# Tuning a minibinder against a Rhizobium DUF1833 domain-containing protein

Target, the DUF1833 domain-containing protein: MDIKVEPFKPHGFTIFCEDLREEKTGQTTYVGVYGDAMYTDIPLPISLSQLSMAIHLFDEPRDVPTTITIKIAQPGEDFETAWSFDTEVDLSLLKLPDIGDLPARPRAHVVLKVGGGTPPPITQYGRIRVAAIWDGKFVPLGSLAIAPLSKLPEPGSK

Starting binder, 66 residues: MIIKNRQKDPIKVEVKDPKGNIKTYILKPNETLPVELKEKDGVATAELKISGPNMWDSWLYIEISV

Predicted complex (target, then binder):
């Protein structure tokens, strides 16, 4: 049976955490990484001064400018009106150092780290959703549920 | 790297250089801002903050590698 290799597609993921720390050595320390959900007893509206994100995108580099839009939607928001970071990058114009003659397929890796500020208050429970529009293609990048603590299953509950 | 304001309101963009100095720009709707990526250890980087109505008012650290 022949295996057909699809073209490389844009893809990515988001790490949601309480804090991002940049180390003097250039590494990033992630503090309080969330899984699927944040359960909270804070009444709405919630100010999430303790929420940070590392958003990762991958695609093949191109000879023409790449348009990249990052969207972060609060619970209940449509992506159309949500927070947007809109950029255009021409990787062919970047003079990046050659870190070796590697035979691997070239890739572009974009990391957007969001933290150290004040996001808009969350006014309803639901999911914070992250996505990109990469050259017109929609790329879902994950979500974090924001839920009341009363929804957390209690240990030993019957 | 070129940043575009696709919001209906003006936004503020603060660009931090490697020495910690901050330059501030105001972008009207549909205006663009070229931001120089600084190379560090094979990675092109920028540090900036975007502020405005209905915005995540947070610092952004961007890394691009090829």
């Amino acid at each position: 049976m022949d295996i057909k290799v699809e073209p490389f597609k844009p893809h990515g993921f988001t790490i949601f955490c309480e804090d991002l720390r940049e180390e003097k050595t250039g590494q990033t320390t992630y503090v309080g990484v969330y899984g699927d959900a944040m359960y909270t007893d804070i009444p709405l509206p919630i100010s999430l001064s303790q929420l940070s994100m590392a958003i990762h995108l991958f695609d093949e580099p191109r000879d023409v400018p790449t348009t990249i839009t990052i969207k972060i939607a609060q619970p209940g928001e449509d992506f159309e009106t949500a927070w947007s970071f809109d950029t255009e990058v021409d990787l062919s114009l970047l003079k990046l150092p050659d870190i070796g003659d590697l035979p691997a397929r070239p890739r572009a890796h974009v990391v957007l780290k969001v933290g150290g500020g004040t996001p808009p208050p969350i006014t309803q429970y639901g999911r914070i959703r992250v996505a990109a529009i990469w050259d017109g293609k929609f790329v879902p990048l994950g979500s974090l549920a924001i839920a009341p603590l009363s929804k957390l299953p209690e240990p030993g509950s019957k | 790297m070129i940043i575009k304001n696709r919001q209906k309101d003006p936004i503020k963009v603060e660009v931090k250089d490697p020495k910690g100095n901050i330059k501030t720009y105001i972008l009207k709707p549909n205006e663009t801002l070229p931001v120089e990526l600084k190379e560090k250890d094979g990675v092109a980087t920028a540090e900036l903050k975007i502020s405005g109505p209905n915005m995540w008012d947070s610092w952004l650290y961007i890394e691009i590698s090829v």

The site was mostly β-strand. The binder's first strand paired with target Asp86 to Glu88, and its last with target His109 to Gly115. Nonpolar side chains met in between, while binder Trp56 reached from a loop toward target Trp83.

All structures and outcomes here were computed, with binding judged from each variant's predicted interface rather than measured. Each step mutated the incumbent, the best binder so far.

## Step 1

Glutamate in place of Arg6, with isoleucine in place of Val66, left predicted binding about level. Position 6 traded its salt bridge with target Asp86 for a like-charge approach, while Ile66 added target Leu94 to its contacts. These effects may have been small or may have cancelled. The incumbent stayed.

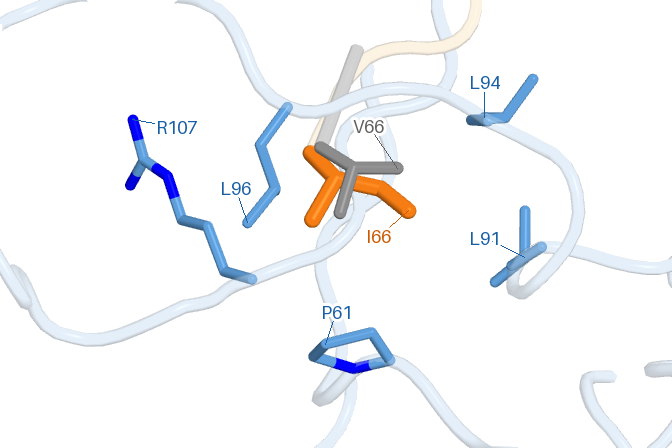
Isoleucine in place of Val66 near target Pro61, Leu91, Leu94 and Leu96, with the old side chain gray, the new orange and target residues blue. In every panel, a dashed line is a polar contact in that particular model; the text follows the consensus of the predictions, so the two can differ.

## Step 2

Leucine in place of both Gln7 and Met55 was a predicted regression. Position 7 still only grazed target Ser84, and position 55 still lay against target Trp83. Elsewhere, binder Trp56 lost target Pro120 and binder Leu60 lost target Trp83, suggesting disturbed packing nearby. Both mutations were dropped.

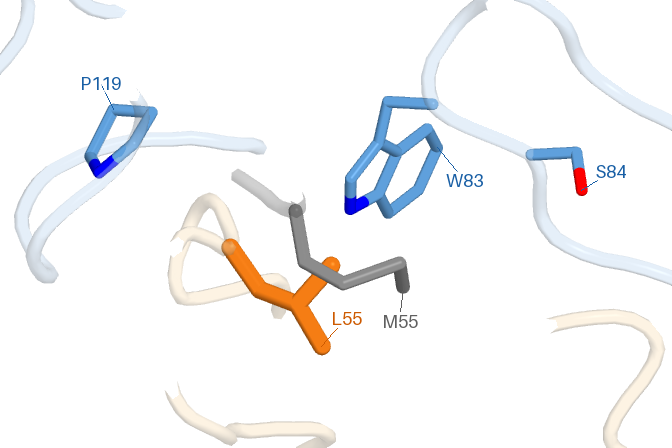
Leucine in place of Met55, with target Trp83, Ser84 and Pro119.

## Step 3

In the models, glutamate in place of Asp57 and methionine in place of Tyr61 bound about as favorably as the incumbent. Their backbone hydrogen bonds, to target Thr118 and Lys113 respectively, survived, as such bonds often do when side chains change. Met61 also packed against that lysine, as tyrosine had. Neither was kept.

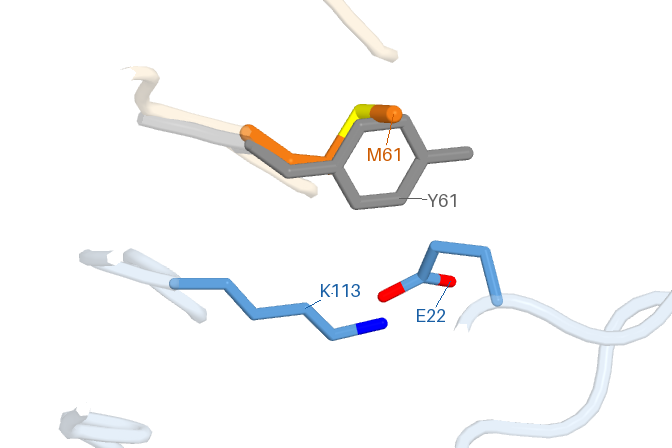
Methionine in place of Tyr61, with target Glu22 and Lys113.

## Step 4

Bearing tyrosine in place of Ile2 and glutamine in place of Ser65, the binder was predicted to bind less strongly. Position 2 stayed paired with target Glu88 but lost its backbone hydrogen bond to target Thr87, perhaps loosening the first strand. Gln65 kept serine's backbone bond to target His109. The incumbent stood.

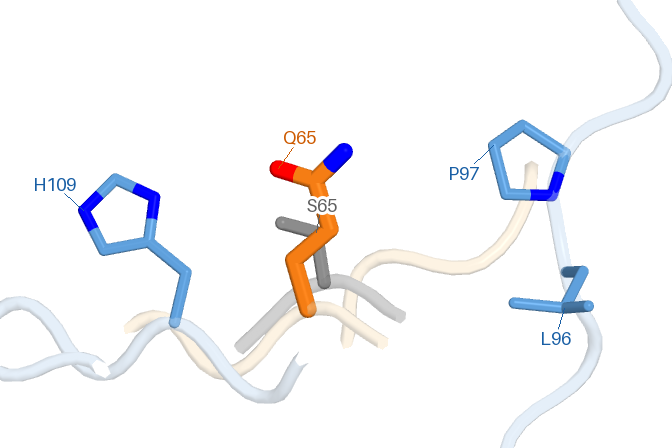
Glutamine in place of Ser65, with target Leu96, Pro97 and His109.

## Step 5

Phenylalanine in place of Met55, with alanine in place of Ile64, ranked below the incumbent for predicted binding and was discarded. Isoleucine had packed against target Val89, Leu94 and Val110, a greasy patch that alanine's methyl group hardly reached. Phe55 still met target Trp83, but binder Trp56 lost its backbone hydrogen bond there, so either mutation could have been responsible.

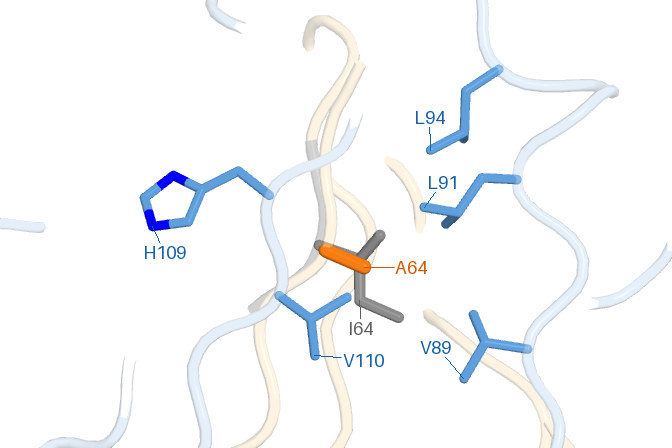
Alanine in place of Ile64, with target Val89, Leu91, Leu94 and Val110.

## Step 6

Leucine in place of Lys4 and valine in place of Ile62 seemed inconsequential for modelled binding. Leu4 preserved the backbone pairing with target Asp86. The shorter Val62 held target Phe85 but lost target Leu112, while binder Leu48 closed in on the phenylalanine, possibly compensating. The incumbent stayed.

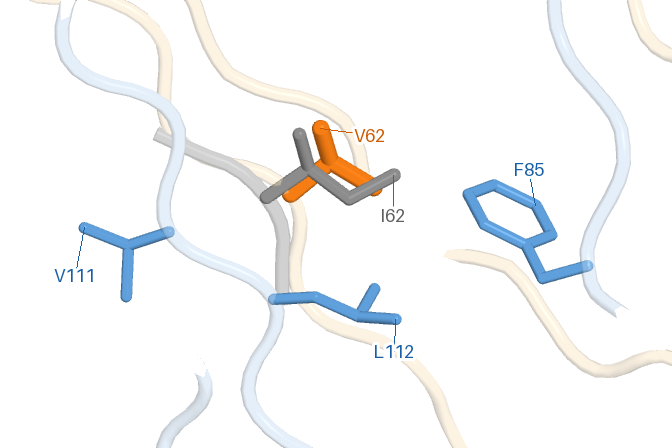
Valine in place of Ile62, with target Phe85, Val111 and Leu112.

## Step 7

Serine in place of Ile3, with phenylalanine in place of Ile50, pushed predicted binding downward. Both isoleucines had packed against target Phe85. Phe50 still did, but the small, polar serine scarcely reached it, plausibly leaving the ring poorly covered. Binder Trp56 also lost its backbone bond to target Trp83. Both mutations were dropped.

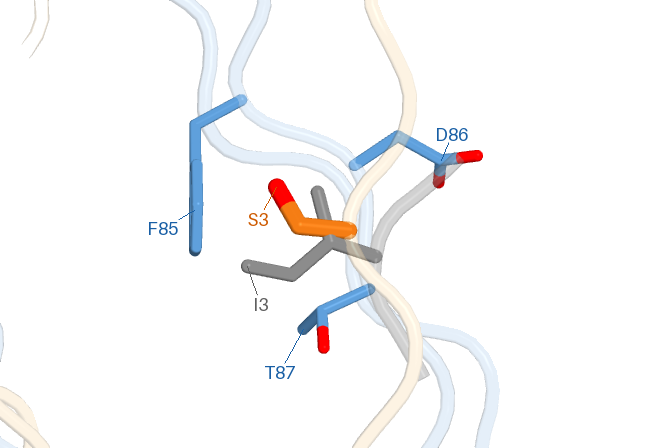
Serine in place of Ile3, with target Phe85, Asp86 and Thr87.

## Step 8

Valine in place of Ile2 and methionine in place of Val66 brought no clear predicted change. Valine, β-branched like isoleucine and well suited to a strand, retained the backbone bonds to target Thr87 and Glu88. At the binder's tail, Met66 exchanged target Leu96 for Ala108. Neither was kept.

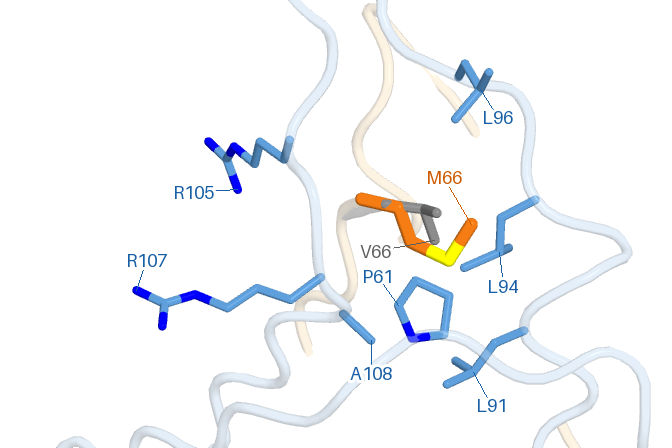
Methionine in place of Val66, with target Pro61, Leu91, Leu96 and Ala108.

## Step 9

Modelled with isoleucine in place of Leu48 and threonine in place of Ser65, the binder matched the incumbent without displacing it. Ile48 packed against target Phe85, which leucine had only brushed, and Thr65 kept the backbone bond to target His109. The added packing brought no evident benefit.

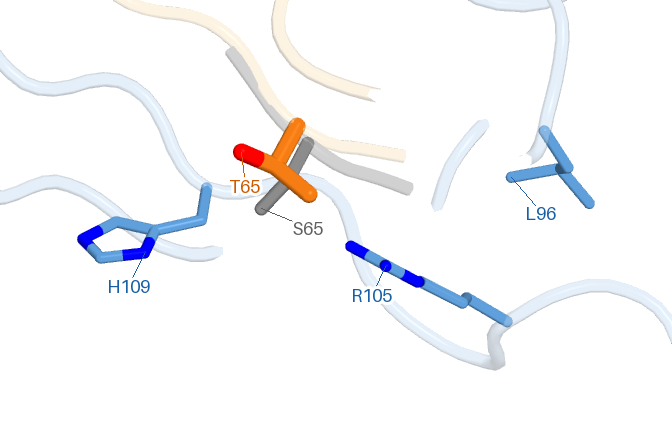
Threonine in place of Ser65, with target Leu96, Arg105 and His109.

## Step 10

With proline in place of both Ser58 and Ser65, the binder was predicted to bind more strongly and became the incumbent. Ser58 had only skimmed the target, whereas Pro58 packed against target Trp83 and Val114. Binder Trp56 and Asp57 gained hydrogen bonds to the backbone of target Gly116 and Thr118, respectively, so proline's rigid ring may have organized their loop. Pro65, lacking an amide hydrogen, gave up the backbone bond to target His109 and packed against it instead. The prolines' separate contributions remained unknown.

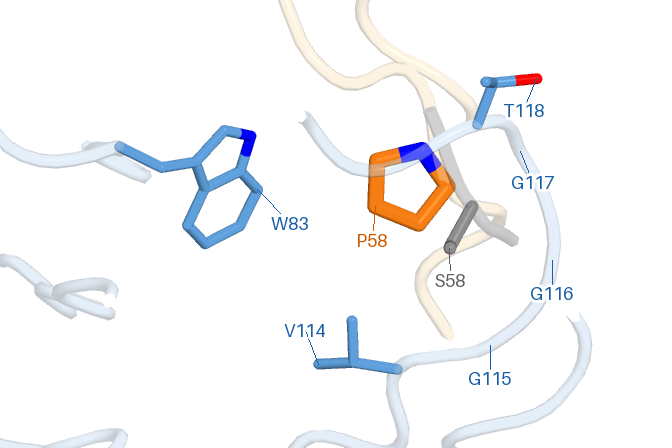
Proline in place of Ser58, with target Trp83, Val114 and Gly115 to Thr118.

## Step 11

Leucine in place of Trp56, with glutamine in place of Asp57, ranked far below the incumbent for predicted binding and was discarded. Tryptophan had packed among target Ile72, Trp83, Val114 and Thr118 to Pro120, and both original residues had hydrogen-bonded to the target's backbone. Leucine is smaller and has no side-chain donor, a plausible handicap, but the variant could not be placed reliably.

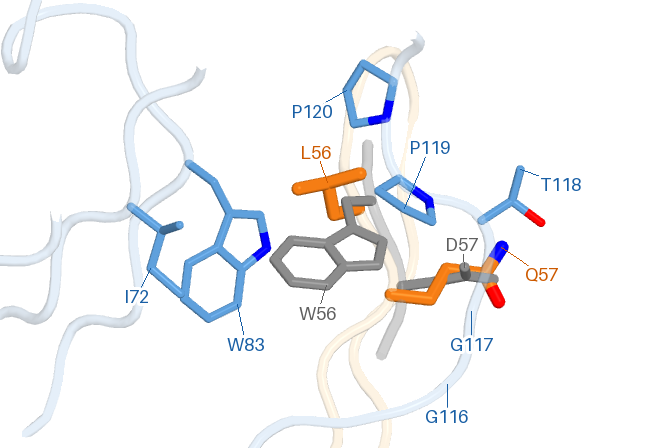
Leucine in place of Trp56 and glutamine in place of Asp57, laid onto the earlier design's pose near target Trp83, Gly116 and Thr118.

## Step 12

Leucine in place of Ile3 and isoleucine in place of Trp56 appeared highly unfavorable to modelled binding. The binder's position was again too uncertain to assign contacts. Leucine was a conservative replacement beside target Phe85, so suspicion fell mainly on the loss of tryptophan's broad ring. The incumbent stood.

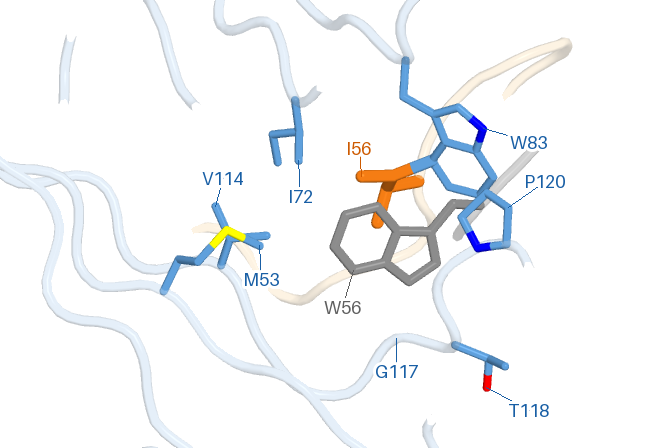
Isoleucine in place of Trp56, with target Ile72, Trp83, Val114 and Pro120.

## Step 13

Phenylalanine in place of Trp56, with asparagine in place of Ile64, drove predicted binding sharply down, leaving no trustworthy pose. Phenylalanine is aromatic but lacks tryptophan's reach and ring NH. Polar asparagine, however, replaced a residue packed against target Leu91, Leu94 and Val110, so the blame could not be divided. Both were dropped.

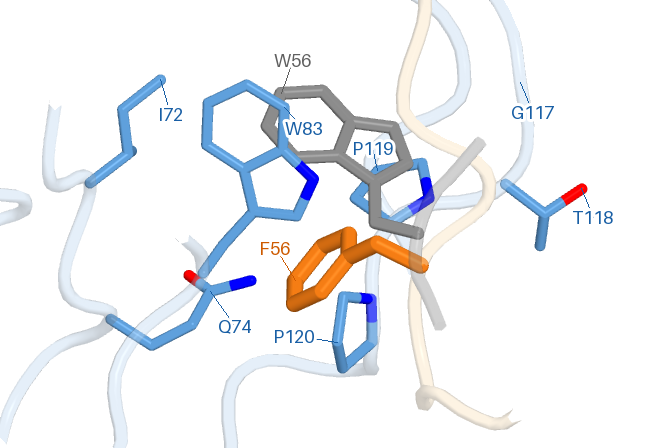
Phenylalanine in place of Trp56, laid onto the earlier design's pose near target Ile72, Trp83 and Pro120.

## Step 14

Tyrosine in place of Ile3 and alanine in place of Asp57 gave a large predicted regression, and neither was kept. The binder shifted on the target. Tyr3 still met target Phe85, while position 57 swapped its bond to target Thr118 for backbone pairing with target Gly115. Binder Trp56 lost its hydrogen bonds to target Trp83 and Gly116. Either the bulkier tyrosine or the trimmed loop residue could have prompted the shift.

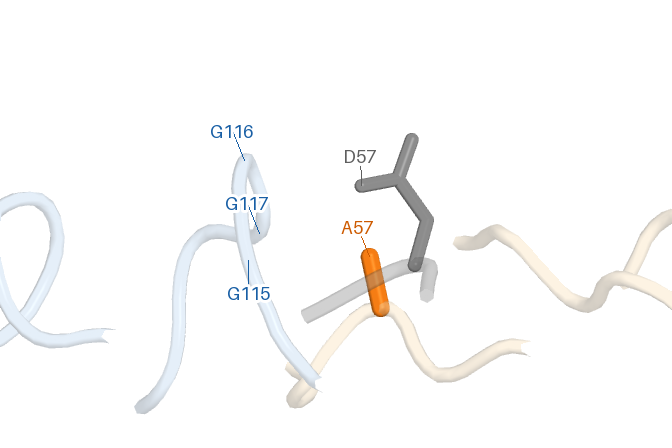
Alanine in place of Asp57 near target Gly115 to Gly117, with the old binder laid onto the new pose.

## Step 15

In the models, lysine in place of Arg6 and methionine in place of Ile50 bound more favorably than the incumbent, and both were carried forward. Lys6 kept the salt bridge to target Asp86, and Met50 still packed against target Phe85. Flexible methionine may have fitted that ring better, but the unchanged contacts did not explain the gain.

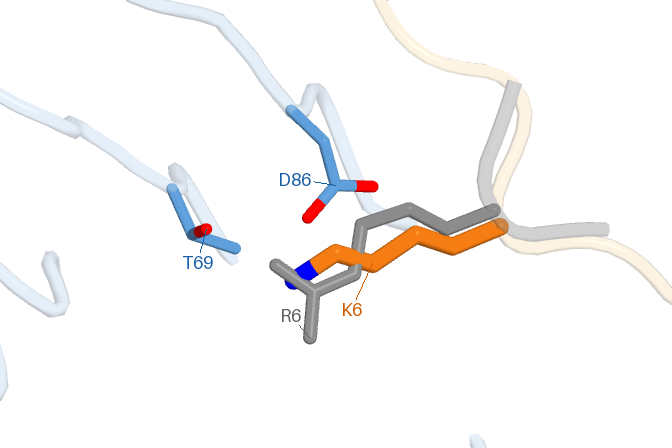
Lysine in place of Arg6, with target Thr69 and Asp86.

## Step 16

Bearing histidine in place of Asp9 and glutamate in place of Asp57, the binder had essentially unchanged predicted strength. Position 9 made no lasting target contact either way. Glu57 lost the hydrogen bond to target Thr118 and only grazed target Gly117, suggesting that this bond was dispensable. The incumbent stayed.

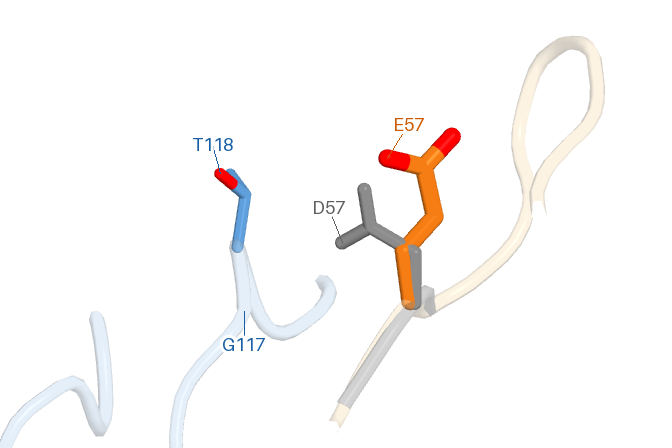
Glutamate in place of Asp57, with target Gly117 and Thr118.

## The final design

The best design came from step 15: MIIKNKQKDPIKVEVKDPKGNIKTYILKPNETLPVELKEKDGVATAELKMSGPNMWDPWLYIEIPV

It carried Lys6, Met50, Pro58 and Pro65. Its interface was confidently modelled, and its predicted binding far surpassed that of the starting binder.

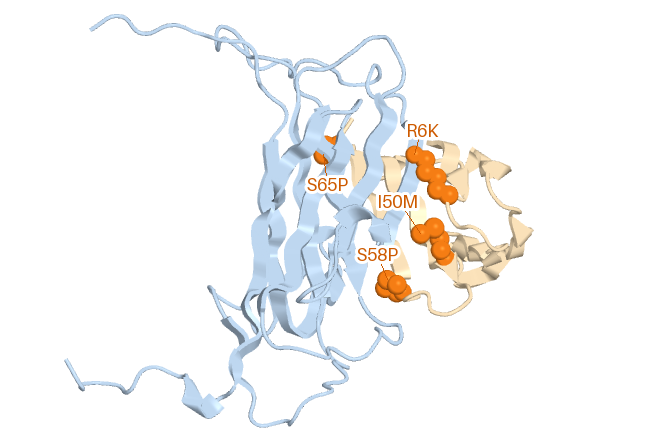
The final complex, with the target pale blue, the binder pale orange and side chains that differ from the start as orange spheres.

## What this target wants

The predictions favored a binder that paired strands with target Asp86 to Glu88 and Val111 to Gly115, with nonpolar packing between them. Binder Ile3, Met50, Leu60 and Ile62 covered target Phe85, and binder Ile64 met target Leu91 and Val110.

Tryptophan at binder position 56 looked like the main anchor, combining broad packing beside target Trp83 with hydrogen bonding. Every replacement fared far worse, though each came with a second mutation. The models also preferred prolines at 58 and 65, and Lys6 with Met50, each tested only as a pair.

Binder positions 4, 9, 61 and 66 seemed tolerant, and 57 accepted either acidic residue. The predictions argued against replacing Trp56 or putting small or polar side chains at 3 and 64 and, more tentatively, against tyrosine at 2 or 3 or changes to Met55.